# Substitutions in an antibody Fv modelled against a protein-tyrosine-phosphatase

The target is a protein-tyrosine-phosphatase from Actinomycetes.

Target sequence: MTYRVALVCLGNICRSPMAHVVLERRLAEAGLDDRVEVASSGTGDWHVGHPMDPRAAATLSAAGYDPTRHRARTFSTDWYAENDLLLTMDASNYADVVDQAPTVEQARQVRMFREFDPAAGDDHDVPDPYYGGDDGFAEVLAMIERTTEELVARLPDLMDR

Starting Fv, numbered sequentially along each chain: VH: EVQLVESGGGLVQPGGSLRLSCAASGFTIDLLSMHWVRQAPGKGLEWVASIHPVTDRAYYADSVKGRFTISADTSKNTAYLQMNSLRAEDTAVYYCARGDKDTPSKAFAYWGQGTLVTVSS VL: DIQMTQSPSSLSASVGDRVTITCRASQSIYDGLAWYQQKPGKAPKLLIYSATSLQSGVPSRFSGSRSGTDFTLTISSLQPEDFATYYCQQYFSLPKTTFGQGTKVEIK

The predicted pose of the binder on its target:
Amino acid sequence: MTYRVALVCLGNICRSPMAHVVLERRLAEAGLDDRVEVASSGTGDWHVGHPMDPRAAATLSAAGYDPTRHRARTFSTDWYAENDLLLTMDASNYADVVDQAPTVEQARQVRMFREFDPAAGDDHDVPDPYYGGDDGFAEVLAMIERTTEELVARLPDLMDR
Amino acid sequence: EVQLVESGGGLVQPGGSLRLSCAASGFTIDLLSMHWVRQAPGKGLEWVASIHPVTDRAYYADSVKGRFTISADTSKNTAYLQMNSLRAEDTAVYYCARGDKDTPSKAFAYWGQGTLVTVSS
Amino acid sequence: DIQMTQSPSSLSASVGDRVTITCRASQSIYDGLAWYQQKPGKAPKLLIYSATSLQSGVPSRFSGSRSGTDFTLTISSLQPEDFATYYCQQYFSLPKTTFGQGTKVEIK
């Protein structure tokens, strides 16, 4: 059985695709890539079919990741059944996704991505870098790398429920 | 028939505490977030707090963070707002509110009648 | 945080008048906007959601429109029961939803 993780942000061109790429790398390094699948999408539909934002892509490339396969997708209610865990990038994404869940059990699978960040404290947001300068993308990548490291460590326990 | 009924308002001194209740009928508190919105006398509407009843994830306006706690008890079909360290500027009518499944859940289709909280020495 | 600037703060009108109320968002909120009516001593009532969609049971004389970050509530022919205060709400940037300061529509 393949465990399926979805990453959800607003546009699916910055935060969730960066997290998607980093998490896939971490899973391969941990030997989990044959048991865990990753997808990403956005709560908006403005960028469907577009590649990753060039600034996000440049940030990932400079850090040794391959950003080139991403194409933006929109989130839909089909995703609750298609995924075992839905990780939202900020509180707005969370609110949008959790209230669309068809069942109580599916609502429980919606969580904040940075719940897995040991440095987060009470703030579980990955800030939206879209309207900011290049420094915002480096900061987002650092949060993502830290968070995915802990998430991968916890995945075996989540999967064996 | 969907109804929300607030209770627990009253007169309290600054620094005091009150607990508001929002009893729901005609639907089950489980799938949609519950919200508190307040209105100071002669003023506009201000969002206060939200909670998803199943996940227990809660959010607060900056003006109340650290002092107010929203909660929900699905077995009693009731949402709560615990208000601590009350200040004069917390004086308001407090409404509970909820969206609808057929509209965006964050457009509040249902409101209670409100309960008045007065913070005065 | 997203600020909602509502104008005018008040207006006087007669039964039968066309009334227009405007709300401007400080940034793009797409169609994540609602309009409410509130009468004295009563809870707000949802009129419009998603910027343009009429809530069930609301008379068709109410309509909403959007141009970029500018949103408009229109009452095509004001009725006696429409004298109230109207609020816009952005619900795009959750959980911190914000309201306009209100527009009071008074009888002339």

All structures and binding effects described here are computed, not measured.

## Trial 1: VL G32Y

The first substitution is VL G32Y in CDR-L1, where the glycine makes no stable contact with the target. The variant outperforms the starting design in silico and becomes the baseline. The tyrosine lies against target L10 and W46, so the gain probably comes from covering hydrophobic surface that glycine cannot reach.

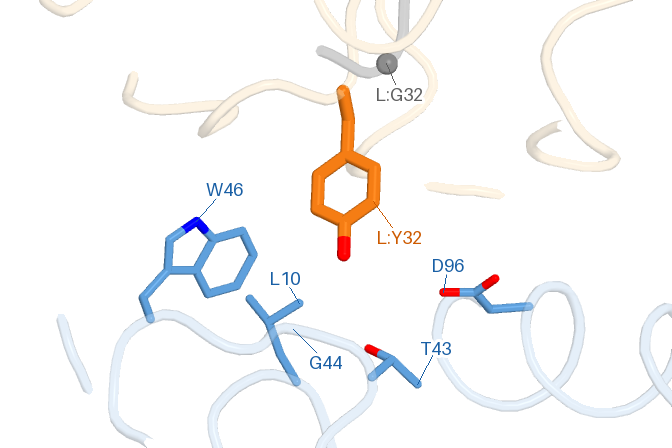
VL G32Y near target L10 and W46, with the old residue in gray, the new side chain in orange and target residues in blue. Dashes in these pictures mark polar contacts in a single prediction; only those that persist from model to model count as bonds in the text.

## Trial 2: VH L31V

VH L31V shortens a CDR-H1 leucine that rests against target P102, T103 and V104. This is predicted to impair binding severely, and the leucine stays.

Valine touches target D99 and V104 but no longer P102 or T103. Although VH H52 gains contacts, VH D30 leaves target V104, and VH K106 and VL L94 each lose a hydrogen bond to the target backbone. The shorter, β-branched side chain seems to fit poorly enough to shift the wider interface.

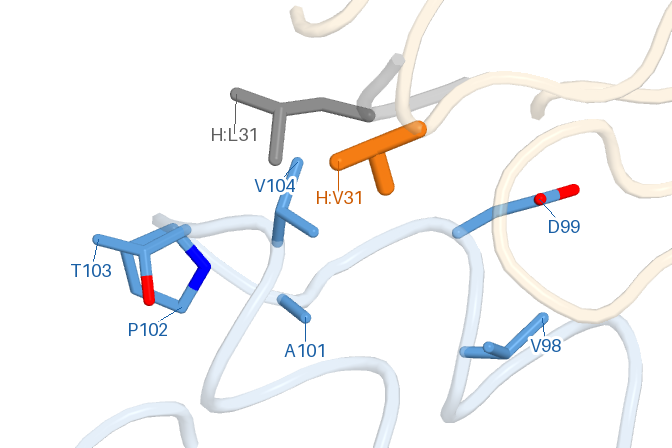
VH L31V with target D99, P102, T103 and V104.

## Trial 3: VH L31S, VL D31I and VL L94Y

VH L31S replaces the same leucine beside target P102, T103 and V104, and VL D31I replaces an aspartate that only grazes target W46. VL L94Y changes a CDR-L3 leucine that touches target S92 and A95 and hydrogen-bonds to S92 through its backbone.

The variant scores far below the baseline and is dropped. Its position on the target is uncertain, so new contacts cannot be assigned. Shrinking VH L31 is a plausible cause given trial 2, but either VL substitution may contribute.

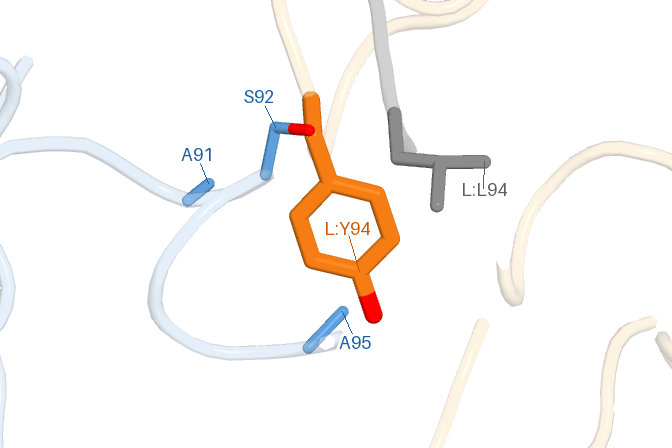
VL L94Y with target A91, S92 and A95.

## Trial 4: VH V54A

In CDR-H2, VH V54A trims a valine that contacts target V104 and R108. The variant scores about level with the baseline, which is retained. Alanine still touches target V104, and its backbone hydrogen-bonds to R108. The extra methyl groups of valine appear dispensable, or the new bond offsets their loss.

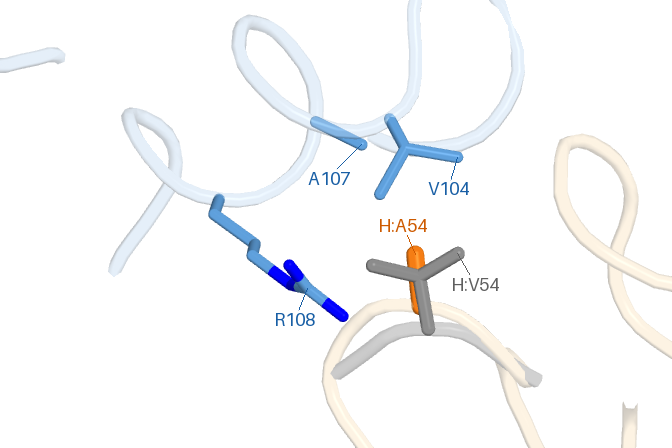
VH V54A with target V104, A107 and R108.

## Trial 5: VH H52N, VL D31Q and VL Y32S

This trial combines VH H52N, VL D31Q and VL Y32S. In the baseline, the histidine sits against target V98, the aspartate brushes W46, and the tyrosine covers L10 and W46.

The combination underperforms by a wide margin in silico and is discarded. No reliable binding arrangement emerges. Serine removes the ring that helped in trial 1, which probably explains part of the loss, though the other substitutions are not tested separately.

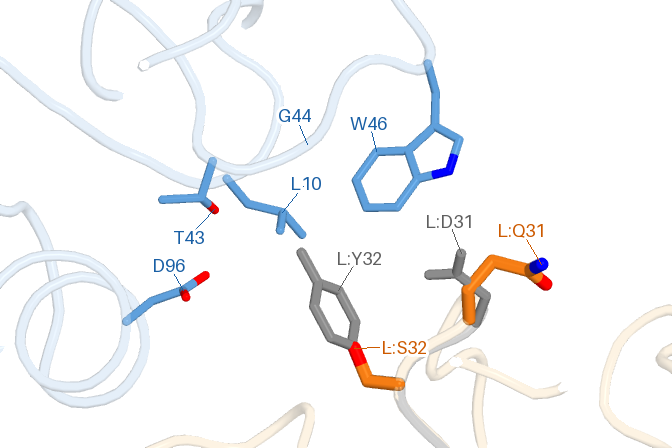
VL Y32S and VL D31Q near target L10 and W46, with the variant superimposed on the earlier design's pose.

## Trial 6: VH Y59F and VL Y30F

VH Y59F and VL Y30F each remove a tyrosine hydroxyl. VH Y59, in CDR-H2, touches target A91, while VL Y30, in CDR-L1, touches target L10 and W46. Together they are predicted to improve binding, and both enter the baseline.

VL F30 keeps the same partners, whereas VH F59 now reaches target Y94 and M112 as well as A91. VL L94 moves from target S92 toward A91, and VH K106 loses its hydrogen bond to the A95 backbone. Better burial of the nonpolar VH ring could explain the gain, but this trial does not separate the substitutions.

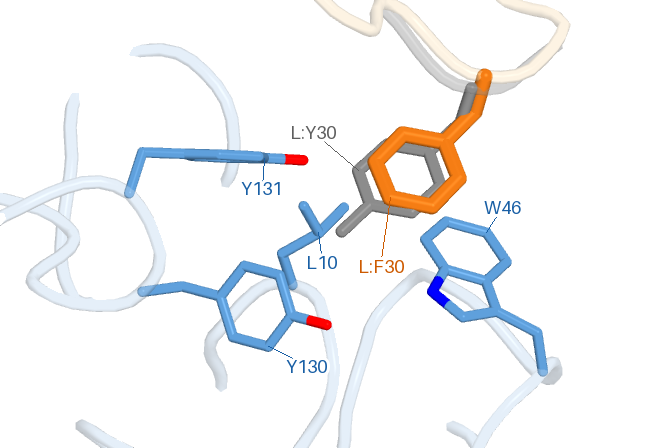
VL Y30F with target L10, W46, Y130 and Y131.

## Trial 7: VH F59W, VH K106P and VL S28R

VH F59W enlarges the ring beside target A91, Y94 and M112. VH K106P replaces a CDR-H3 lysine that touches target A95 and forms a salt bridge with D96. VL S28R changes a serine in marginal contact with target Y131.

The variant falls far below the baseline in silico and is not kept. It cannot be placed reliably on the target. Proline removes the charge and constrains the loop, and tryptophan may crowd its site, but the cause is unresolved.

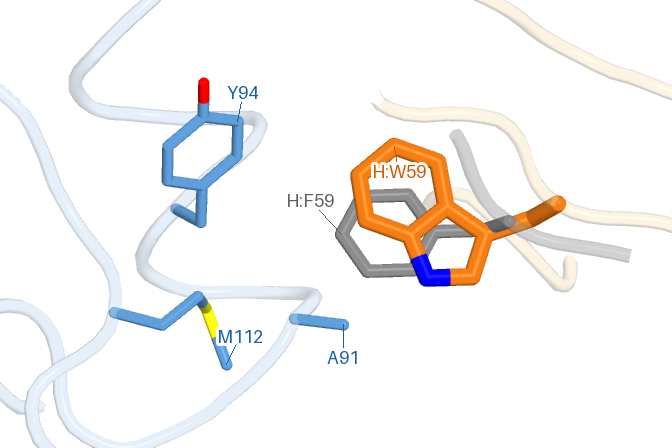
VH F59W with target A91, Y94 and M112.

## Trial 8: VL F92R

VL F92R puts a charge in CDR-L3, where phenylalanine contacts target L10 and hydrogen-bonds through its backbone to target S92. The substitution is predicted to impair binding, so the baseline stands.

Arginine preserves both interactions, and VL P95 gains contact with target A91. In CDR-H3, however, VH S105 loses its hydrogen bond and contact with target D99, and VH K106 leaves A95. A charged group may suit the surface at L10 poorly and unsettle the neighboring loop.

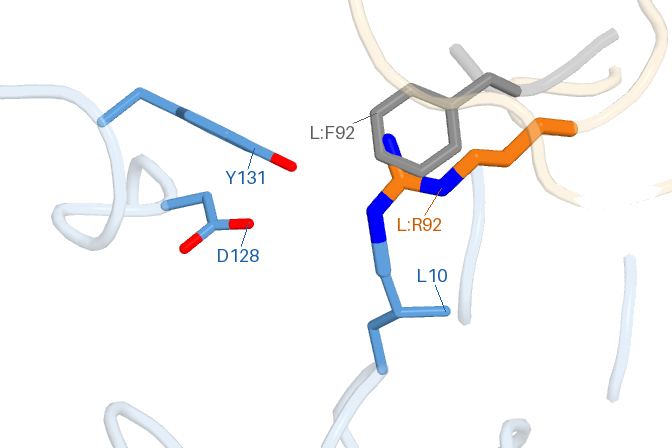
VL F92R with target L10, D128 and Y131.

## Trial 9: VH L32Y, T55R and R57L

VH L32Y replaces a leucine touching target D99, and VH T55R replaces a threonine hydrogen-bonded to target Y94. VH R57L changes an arginine that lies along target Y94, M112 and E115, with a salt bridge to E115 and a hydrogen bond to H124.

A large impairment of binding is predicted, and none is carried forward. VH L57 keeps contact with target Y94 and M112 but cannot make the polar bonds. VH R55 touches target Y94 and comes close to the like charge of R111, while VH Y32 scarcely reaches D99. Trading a favorable charge pair for a repulsive one is a likely explanation, although no substitution is isolated.

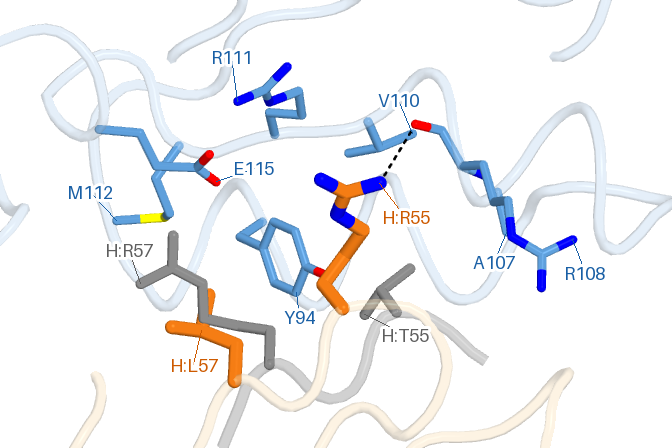
VH T55R and VH R57L with target Y94, R111, M112 and E115.

## Trial 10: VH D30E and L31I

VH D30E and VH L31I are conservative substitutions in CDR-H1, where the aspartate touches target V104 and the leucine touches T103 and V104. The pair scores far below the baseline and is set aside.

VH E30 still meets target V104, but VH I31 leaves both partners and only skims D99. Contacts from VH R57, F59 and K106 also thin out, despite gains in CDR-L3. Together with trial 2, this suggests that β-branching fits poorly at VH position 31, though glutamate may share responsibility.

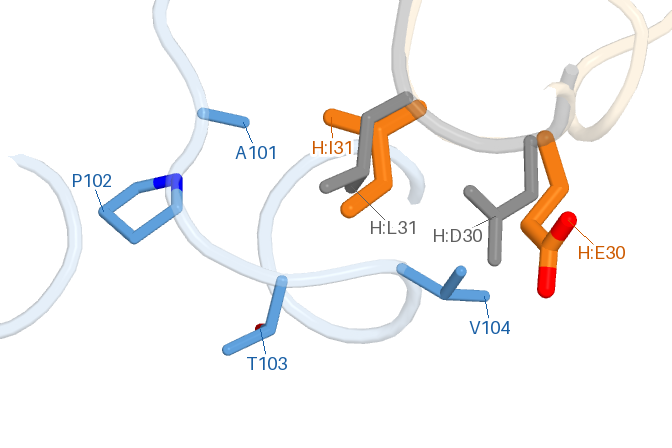
VH L31I and VH D30E with target P102, T103 and V104.

## Trial 11: VH T55S and K106R

VH T55S alters the threonine hydrogen-bonded to target Y94, and VH K106R alters the lysine that touches target A95 and pairs with D96. In silico, the variant underperforms heavily, leaving the baseline unchanged.

Serine keeps the hydrogen bond, and arginine keeps the salt bridge while adding a hydrogen bond to target S92. Elsewhere, VH H52 gains contacts, but VH S33 loses its hydrogen bonds to target D99 and VH V54 shifts from V104 to A107. The loss at D99 may outweigh the gains, though either substitution could be behind it.

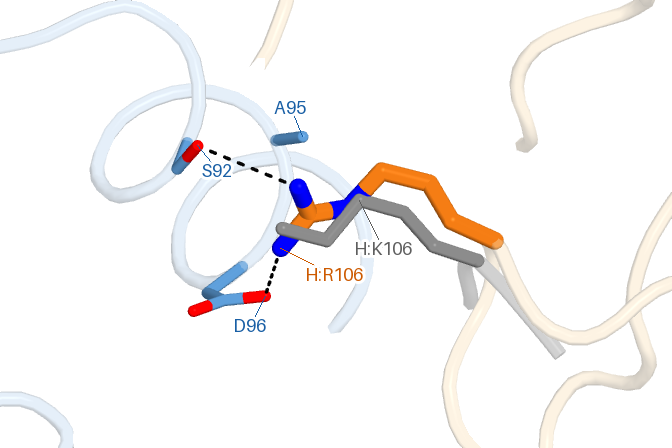
VH K106R with target S92, A95 and D96.

## Trial 12: VH V54A, VL F30Y and VL F92L

VH V54A is tested again beside target V104 and R108. It is joined by VL F30Y, at the ring touching target L10 and W46, and VL F92L, at the residue touching L10 and backbone-bonded to S92. This variant scores above the baseline and replaces it.

VH A54 behaves as in trial 4, VL Y30 touches only target W46, and VL L92 preserves both earlier interactions. VL P95 gains contact with target A91, and VH R57 leans toward H124 while keeping its salt bridge. Since VH V54A alone was neutral on an earlier baseline, the VL substitutions may matter more, but the contacts offer no clear explanation.

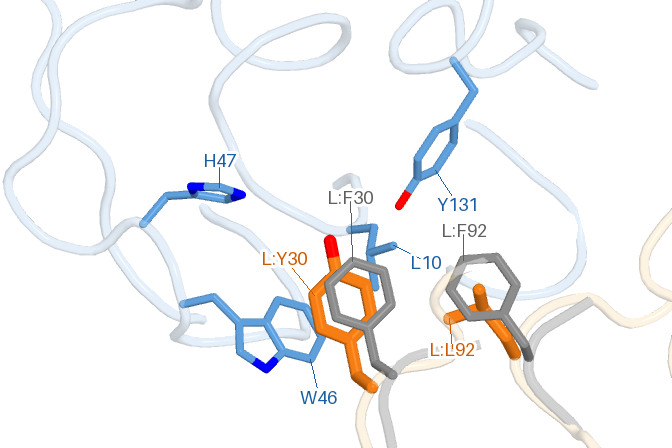
VL F30Y and VL F92L with target L10, W46, H47 and Y131.

## Trial 13: VH A54F, VL L94M and VL P95W

VH A54F adds a ring where alanine touches target V104 and backbone-bonds to R108. VL L94M replaces a leucine now only loosely touching target A91, S92 and A95, and VL P95W replaces the proline against A91.

Binding is predicted to be greatly impaired, and the baseline is kept. The modelled complex is too uncertain to show new contacts. The large rings may not fit, and removing proline may reshape CDR-L3.

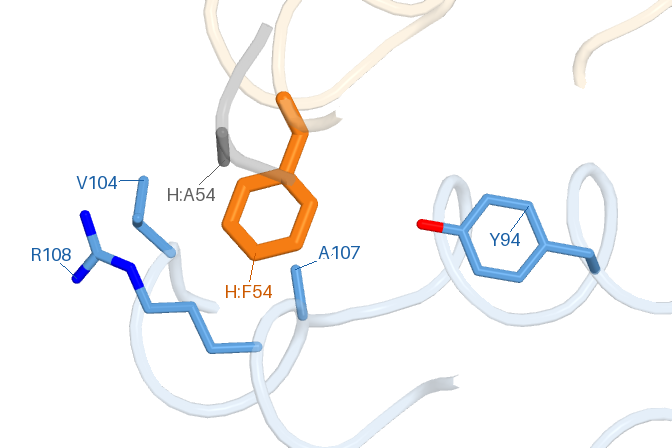
VH A54F with target Y94, V104, A107 and R108.

## Trial 14: VH F59Y and VL L94S

VH F59Y restores the hydroxyl to the ring touching target A91 and Y94, while VL L94S shrinks the leucine lightly touching A91, S92 and A95. The pair underperforms in silico and is not adopted.

VL S94 hydrogen-bonds to target S92 through its backbone. VH Y59, however, touches only A91, and VH R57 loses its hydrogen bond and contact with target H124. These CDR-H2 losses apparently outweigh the new bonding.

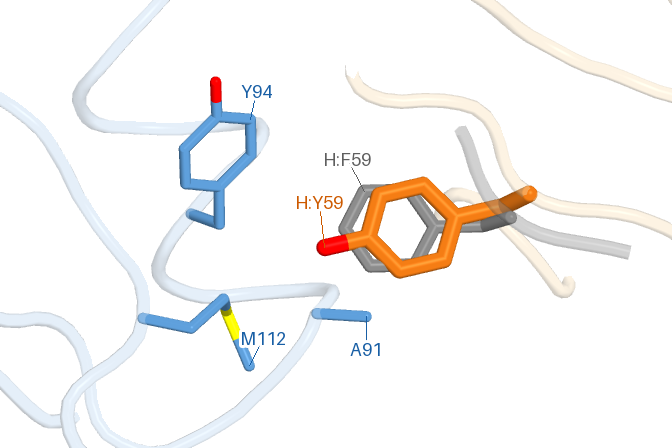
VH F59Y with target A91, Y94 and M112.

## Trial 15: VH F59Y

VH F59Y is now made alone, at the phenylalanine contacting target A91 and Y94. It scores below the baseline, so phenylalanine remains.

The ring again loses target Y94, and VH R57 again leaves H124. The hydroxyl alone thus reproduces the CDR-H2 losses of trial 14, probably by keeping the ring from settling into a nonpolar site. This also supports a role for VH Y59F in the gain of trial 6.

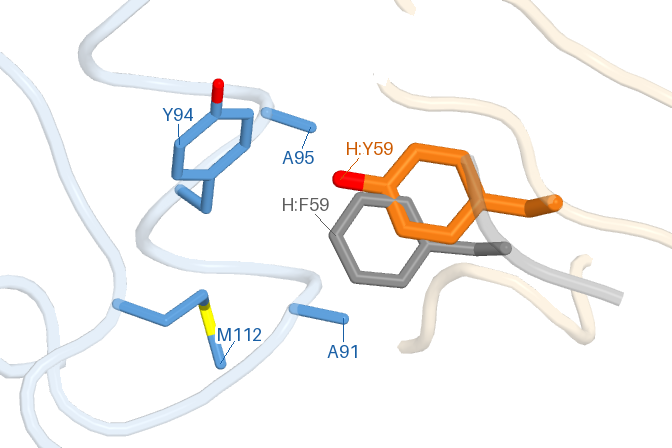
VH F59Y with target A91, Y94, A95 and M112.

## Trial 16: VH T55V and VL L92F

VH T55V replaces the threonine that hydrogen-bonds to target Y94 and touches A107. VL L92F restores phenylalanine at the position touching target L10 and backbone-bonded to S92. The variant scores far below the baseline and is dropped.

VL F92 keeps the same interactions. VH V55 touches target Y94, V98, A107 and R108 but cannot form the hydrogen bond. VH L32 also leaves target D99, and VH R57 loses its M112 contact and H124 hydrogen bond. Because earlier baselines tolerate VL F92, the missing threonine hydroxyl is the likelier cause, though it is not isolated.

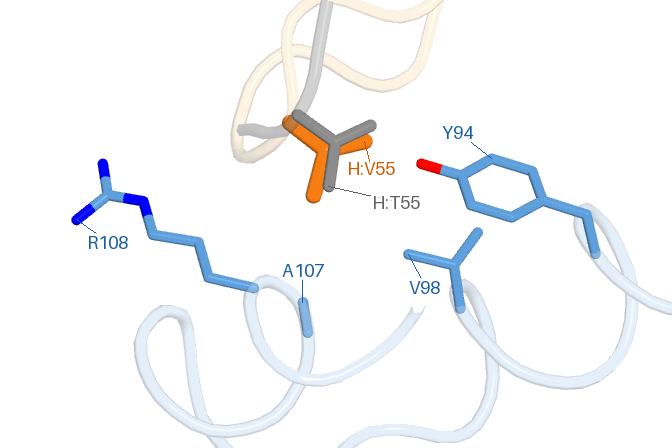
VH T55V with target Y94, V98, A107 and R108.

## Final design and interface preferences

The best design is the trial 12 variant, which carries VH V54A, VH Y59F, VL G32Y and VL F92L, with VL Y30 back as it began. It far outperforms the starting design in silico, and its interface is predicted with confidence.

Final Fv: VH: EVQLVESGGGLVQPGGSLRLSCAASGFTIDLLSMHWVRQAPGKGLEWVASIHPATDRAFYADSVKGRFTISADTSKNTAYLQMNSLRAEDTAVYYCARGDKDTPSKAFAYWGQGTLVTVSS VL: DIQMTQSPSSLSASVGDRVTITCRASQSIYDYLAWYQQKPGKAPKLLIYSATSLQSGVPSRFSGSRSGTDFTLTISSLQPEDFATYYCQQYLSLPKTTFGQGTKVEIK

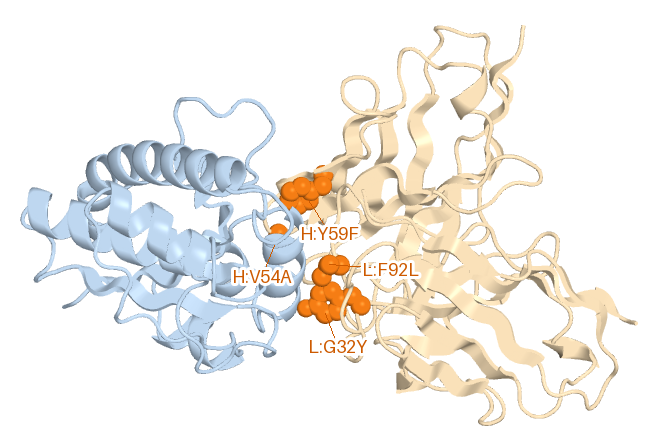
The final complex, with the target in pale blue, the binder in pale orange and side chains that differ from the start as orange spheres.

Single substitutions give the clearest guidance. The predictions favor tyrosine over glycine at VL position 32 to cover target L10 and W46, and leucine over valine at VH position 31 against T103 and V104. They prefer phenylalanine to tyrosine at VH position 59, beside target A91 and Y94, and a nonpolar residue to arginine at VL position 92, beside L10. VH position 54 accepts alanine or valine, and both tyrosine and phenylalanine at VL position 30 appear in improved designs.

With less direct evidence, the predictions also favor keeping the polar network: VH S33 and S105 with target D99, VH T55 with Y94, VH R57 with E115 and H124, and VH K106 with D96. They caution against β-branching at VH position 31, positive charge near target R111, and bulky rings at VH position 54 or VL positions 94 and 95, although most of these were tested only in combination.